Client: My target is a Lachnospiraceae protein annotated as telomeric repeat-binding factor 2, possibly a single domain of it, and my binder is a nanobody.

Target: MANLTNFIYCINAERIPAGDGKGESINAMGVLSALTPEFVPGTFSFSIIFSVLDVDVSSNNTIQIVFSKDGEEKGLIDSGNITIPPMPNENEIGLPDEYKGLNMSMDFRNVIFEAEGLYDTAVFFNGQLLGHNPIYVKGKR

Starting nanobody: EVQLVESGGGLVQAGESLRLSCAASGSIRGIDAAGWYRQPPGKQREGVAAIVGKVRTYYAESVKGRFAISKANAKNTVYLQMNSLRPEDTAVYYCKVFLGRRSYWGQGTQVTVSS

Co-folded model of the target and the binder:
Amino acid sequence: MANLTNFIYCINAERIPAGDGKGESINAMGVLSALTPEFVPGTFSFSIIFSVLDVDVSSNNTIQIVFSKDGEEKGLIDSGNITIPPMPNENEIGLPDEYKGLNMSMDFRNVIFEAEGLYDTAVFFNGQLLGHNPIYVKGKR
Amino acid sequence: EVQLVESGGGLVQAGESLRLSCAASGSIRGIDAAGWYRQPPGKQREGVAAIVGKVRTYYAESVKGRFAISKANAKNTVYLQMNSLRPEDTAVYYCKVFLGRRSYWGQGTQVTVSS
Repeated sequence: MANLTNFIYCINAERIPAGDGKGESINAMGVLSALTPEFVPGTFSFSIIFSVLDVDVSSNNTIQIVFSKDGEEKGLIDSGNITIPPMPNENEIGLPDEYKGLNMSMDFRNVIFEAEGLYDTAVFFNGQLLGHNPIYVKGKR
Repeated sequence: EVQLVESGGGLVQAGESLRLSCAASGSIRGIDAAGWYRQPPGKQREGVAAIVGKVRTYYAESVKGRFAISKANAKNTVYLQMNSLRPEDTAVYYCKVFLGRRSYWGQGTQVTVSS
């Protein structure tokens, strides 16, 4: 079954070519344990990185994330279903099938936080909730 | 230790309703997220519904408007209300419960819908 790993909140994520020139990797810049805008209400920019393993990379897959404040019905960020087409990945040649997967990054610019408190990113893969990833939001001032 | 007890499955006729329950026992502070999944005969397990936090619900397109997921934190229980059941809803239904970031699977309950 597909599973979620390597979920990280960070200031920025950057896709870079792998050192051998085959495939890409993701750099997490400024790993975060909390989101800390200067003020709340206020804006904050951040990224998420995550991996999904045990994936059939030869078919279409869908990913959806929803980032929301605990207790609110509407997500602050809802990606909708994102189709990930089949992609060759030379770095997966020879891996057991359960270790084949996807590396994802998403950037969120100038997100408006109306309130401090507990927030969560839910990650769905092919309609399956793979995980929920809490983080606290607190203004610096 | 955490134990999950699923109930509410059975044999029903098309158009009828069932309510599945998944109760978590042990020393827990409440259910942070949950989902219901089903495995039809000869097919892979698929997502049916999910609830995250207090109020956020998600549904597979094939069940929208017919199924409703809910949870009762006072009872540490997740429910799946299944209305207007169809033969294609026949499957083993599994709950998945998140306590913090750790997840637990139920053992499954059979739902059979006859035409």

Where is the site?

Consultant: It covers target strands bearing V66, F124 and Q128 through H132, plus the loop around E72, numbering each chain sequentially. All structures and binding effects here are computational predictions, with no experimental measurements behind them. Each variant is built on the best design so far, the template, and compared with it.

Client: Is predicted binding worse or better with R56T and G100Q?

Consultant: Neither; it is about unchanged, so the template stays. In CDR2, R56 hydrogen-bonds to target S68 and the backbone of E73 and K74, whereas threonine bonds only to the E72 backbone. In CDR3, Q100 loses the glycine's backbone bond to target H132. Binder V52 and K54 gain contacts with target D120 and D70, which may offset the losses.

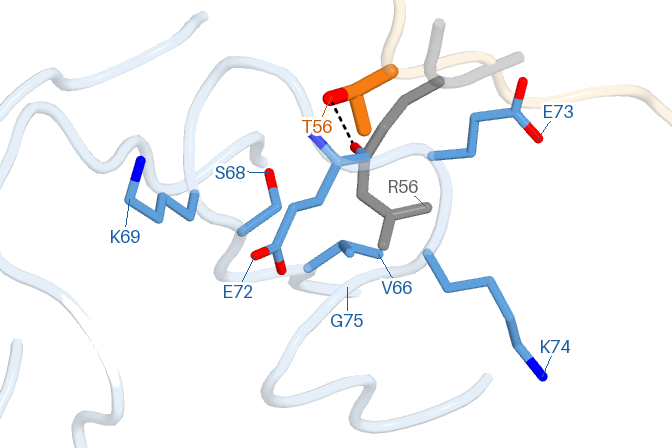
R56T near target S68 and E72 to K74, with the old side chain gray, the new one orange and target residues blue. Only one of the repeated predictions is pictured each time, with dashes for its possible hydrogen bonds; the discussion ignores those that don't recur across predictions.

Client: Say whether G53D with F98M hurts or helps binding.

Consultant: It hurts greatly in the prediction, leaving no reliable bound arrangement. The template's F98, in CDR3, lies across target L129 to H132, and its G53, in CDR2, grazes target D70. Losing the ring could be costly, as could placing one aspartate near another.

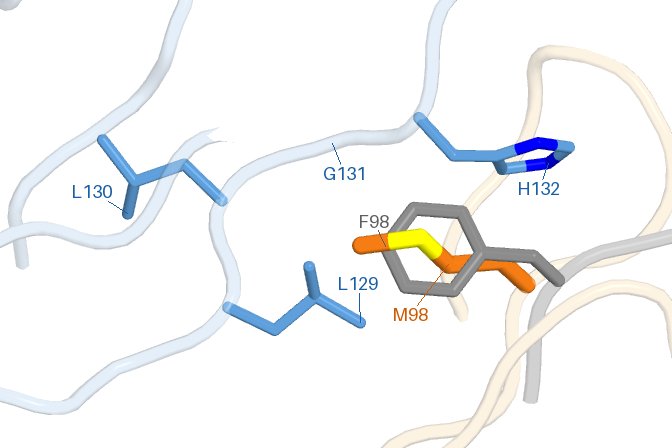
F98M beside target L129 to H132.

Client: Are D32T and A33Q together expected to enhance or reduce affinity?

Consultant: They are expected to reduce it sharply. Both original CDR1 residues rest against target H132. Glutamine may be too large for the alanine's space, but the variant cannot be placed with confidence, so that remains a guess.

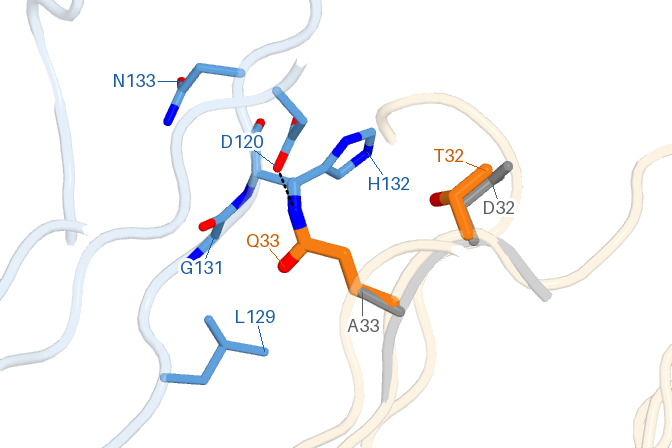
D32T and A33Q around target G131, H132 and N133.

Client: I was wondering whether V52R with K96R makes this a weaker binder.

Consultant: Yes, it is predicted to be weaker. In CDR2, V52 touches target L129; arginine instead reaches S68 and A122 and forms a salt bridge with D120. In CDR3, R96 loses the lysine's hydrogen bond to the target's L129 backbone, and binder V55, R56 and Y58 also shed contacts. The salt bridge apparently cannot repay those losses.

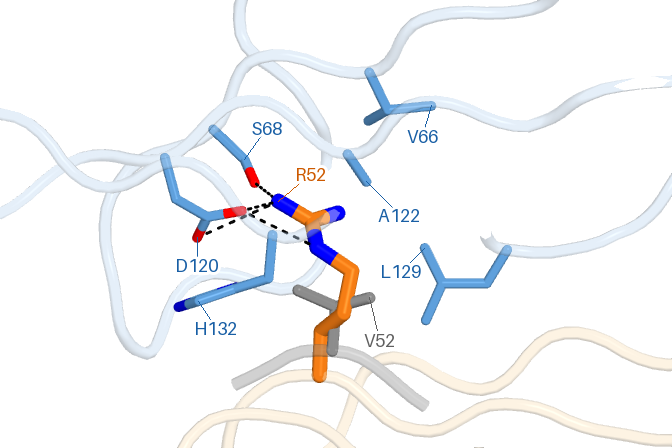
V52R among target S68, D120, A122 and L129.

Client: How does the variant with D32S and R56F stack up against the template?

Consultant: Far ahead in predicted binding, and it becomes the template. Binder S32 hydrogen-bonds to target H132, which the aspartate only leaned on. F56 gives up the arginine's polar contacts to settle against target V66 and F124, a hydrophobic surface that plausibly suits a ring. Binder K54 also engages target D70. Neither mutation can be credited alone.

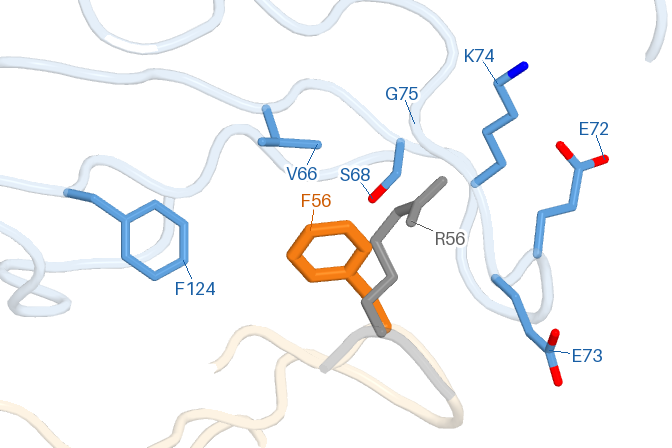
R56F near target V66, S68, E73 and F124.

Client: Is binding worse or better with A50V and F98S?

Consultant: Much worse, as modelled, with no dependable pose. The template's A50, in CDR2, and F98 both touch target L129. Serine removes most of the nonpolar surface at 98, while valine may crowd position 50.

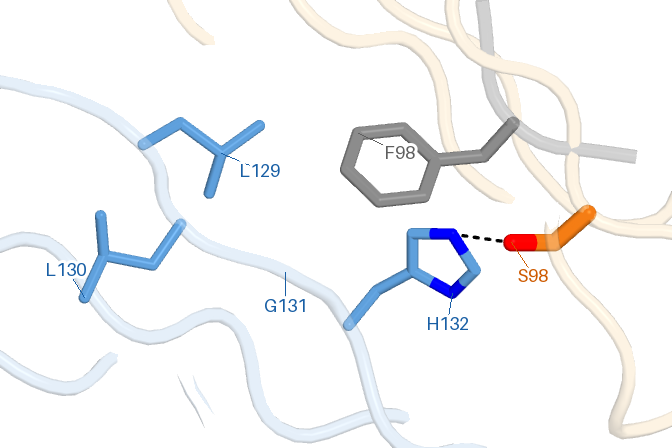
F98S alongside target L129 to H132.

Client: Does V52G with F98R hurt or help?

Consultant: It hurts predicted binding badly, and no convincing complex emerges. Binder V52 and F98 both contact target L129 and H132 in the template. Deleting one side chain and giving the other a charge probably dismantles that shared packing.

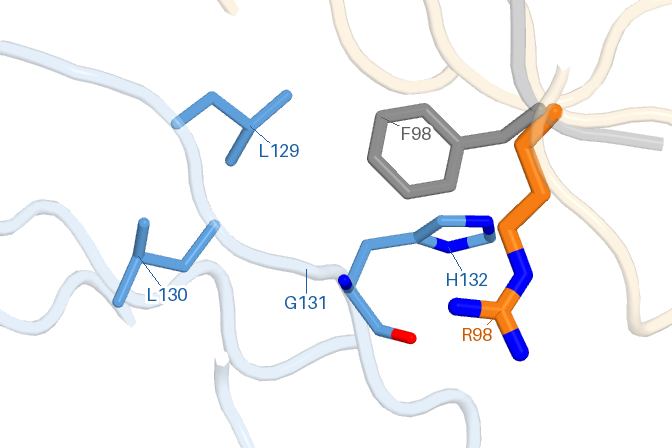
F98R, overlaid on the template's pose, beside target L129 to H132.

Client: Is V55A expected to be affinity-enhancing or affinity-reducing?

Consultant: It is expected to be enhancing, and it joins the template. This CDR2 residue sits against target G71, E72 and E73 both before and after, so the contacts do not explain the gain. The smaller side chain may simply fit the loop more easily.

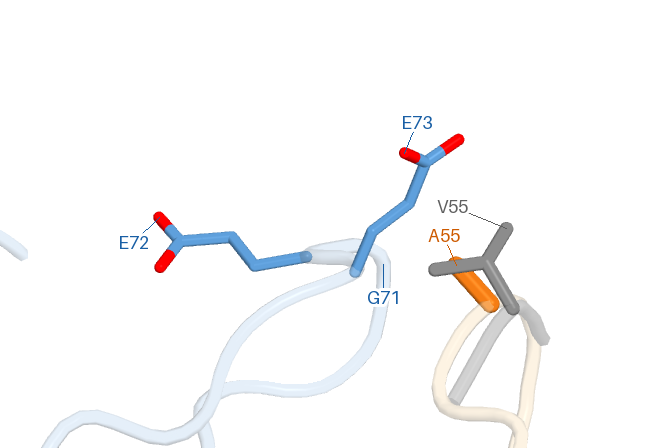
V55A at target G71, E72 and E73.

Client: Might Y58D with F98L make it a weaker binder?

Consultant: Yes, far weaker by prediction. In CDR2, D58 still meets target F124, but offers a charged group where tyrosine offered a ring. Binder L98 keeps target L129 and H132 while losing L130 and G131. Either mutation could account for the drop.

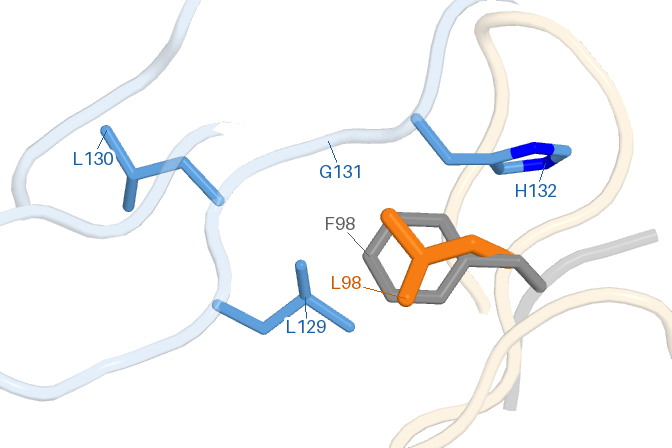
F98L next to target L129 to H132.

Client: How does A55S with F56R compare with the template?

Consultant: It falls far behind in computed binding. Binder S55 only brushes target G71, where alanine lay along the loop. R56 leaves target V66 and F124 for S68 and the loop, and binder V52 and K54 lose their packing against target D120 and D70. The arginine's hydrogen bonds to the loop backbone seem poor compensation.

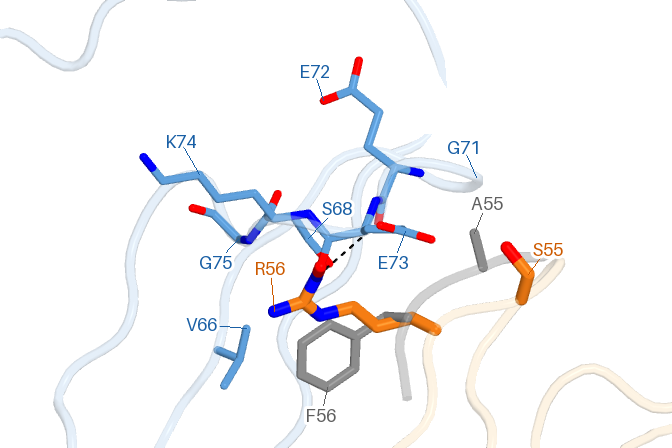
A55S and F56R near target V66, S68 and G71 to K74.

Client: Is binding worse or better with V52N and F98I?

Consultant: It is predicted to be much worse, without a trustworthy placement. Asparagine brings a polar amide to where the valine met target D120, L129 and H132. Isoleucine remains hydrophobic, but its branched shape may not cover the target strand as a flat ring does.

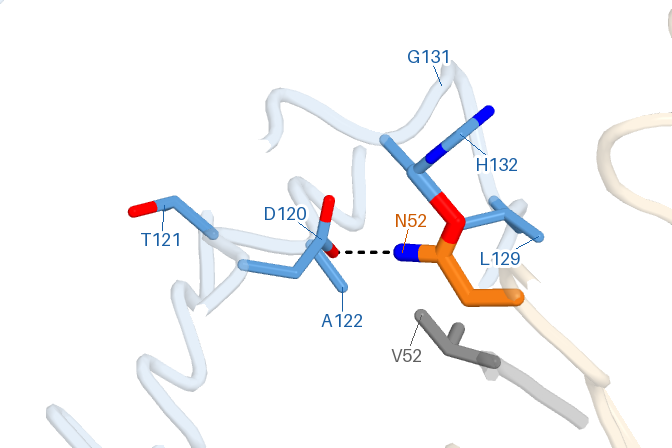
V52N among target D120, A122, L129 and H132.

Client: Tell me whether F56Y with T57R hurts or helps.

Consultant: It helps predicted binding, and both mutations enter the template. Y56 keeps the ring against target V66 and F124, while neighbouring position 57 has no consistent target contact as either residue. The contacts leave the gain unexplained, though added positive charge might suit the target's acidic loop.

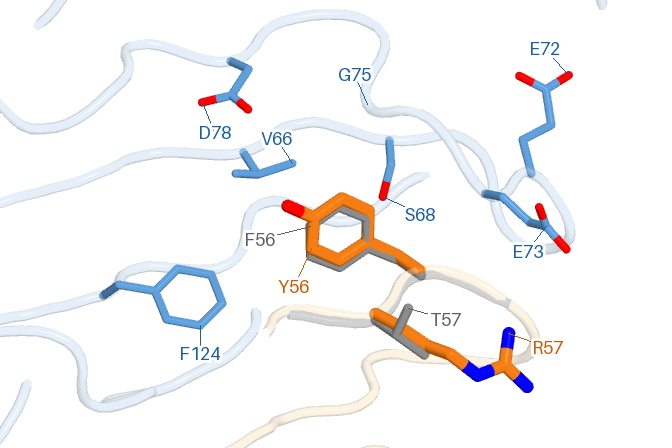
F56Y and T57R with target V66, E72, E73 and F124.

Client: Should I expect F98Q to enhance or reduce affinity?

Consultant: Expect a large reduction. Glutamine hydrogen-bonds to target H132 but gives up the ring's packing along L129 to H132. Binder K96 also loses its bond to the target's L129 backbone, although framework R45 picks up target M1. As a lone mutation, this ties the loss directly to replacing F98.

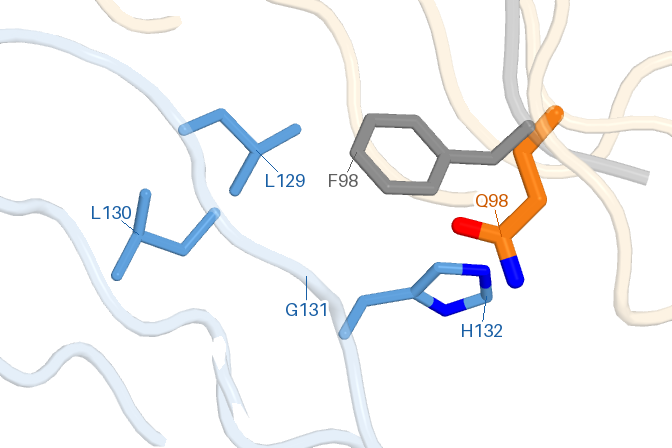
F98Q facing target L129 to H132.

Client: Could you tell me if Y56W with K96Y weakens the binder?

Consultant: Yes, the modelled binding is weaker. W56 retains target V66 and F124 and adds S68 and K74. Y96 keeps the bond to the target's L129 backbone and presses against Q128 and L129, but framework Y37 loses its own bond to that backbone. The bulkier residues may shift the fit despite their added contacts.

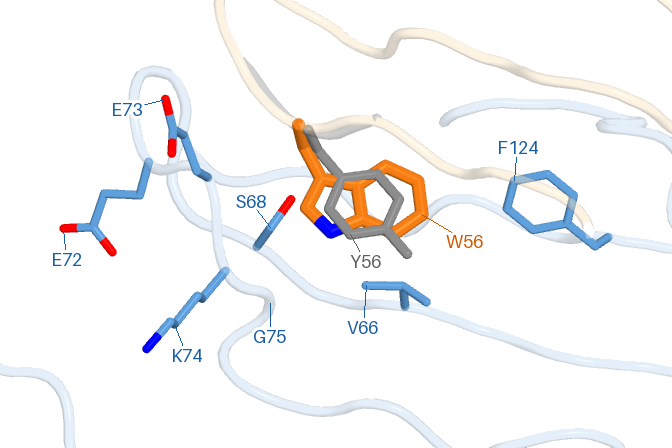
Y56W near target V66, S68, K74 and F124.

Client: How does S32R with Y56R stack up against the template?

Consultant: Far behind it in predicted binding. R32 touches target H132 without the serine's hydrogen bond, and R56 abandons target V66 and F124 for E73. Binder V52 also loses target H132, and A55 loses E72 and E73. Long, charged side chains appear to suit one or both positions poorly.

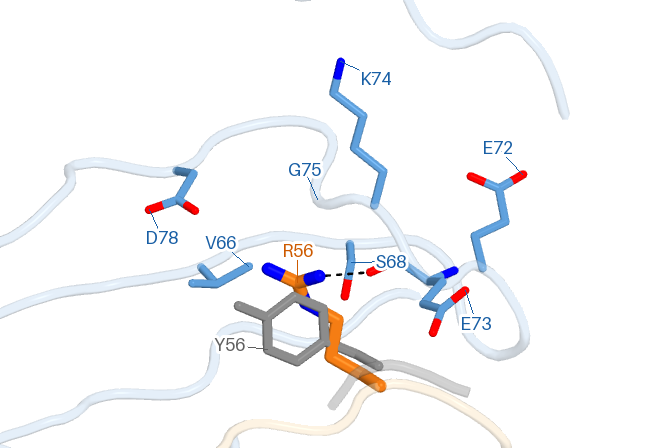
Y56R near target V66, S68 and E73.

Client: Which design is best overall?

Consultant: The template carrying D32S, V55A, R56Y and T57R. It is predicted to bind far better than the starting nanobody, with a confidently modelled interface.

Its sequence is: EVQLVESGGGLVQAGESLRLSCAASGSIRGISAAGWYRQPPGKQREGVAAIVGKAYRYYAESVKGRFAISKANAKNTVYLQMNSLRPEDTAVYYCKVFLGRRSYWGQGTQVTVSS

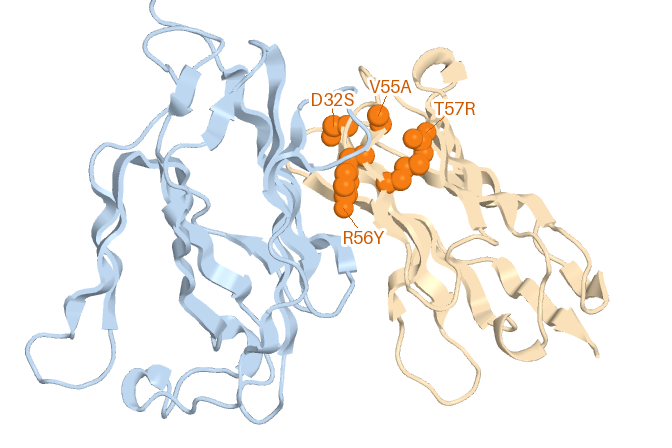
The whole complex, with the target pale blue, the binder pale orange and side chains that differ from the start as orange spheres.

Client: What does this target want from a binder?

Consultant: The predictions favor covering the target's L129 to H132 strand with phenylalanine at binder position 98, supported by small nonpolar residues at 33, 50 and 52. Around that packing, binder Y37 and K96 hydrogen-bond to the target's L129 backbone, and S32 and G100 to target H132. They also favor tyrosine or phenylalanine at 56 against target V66 and F124, with binder Y58 alongside, and alanine at 55 against the loop. Arginine at 57 is compatible, though its own contribution is unknown.

Above all, they argue against replacing F98, since every variant that does so fares far worse. With less certainty, because the mutations come in pairs, they disfavor returning to arginine at 56, putting an acid at 53 or 58, and adding bulk at 33, 50, 52 or 96. At this site, a new hydrogen bond or salt bridge seems a poor trade for hydrophobic packing.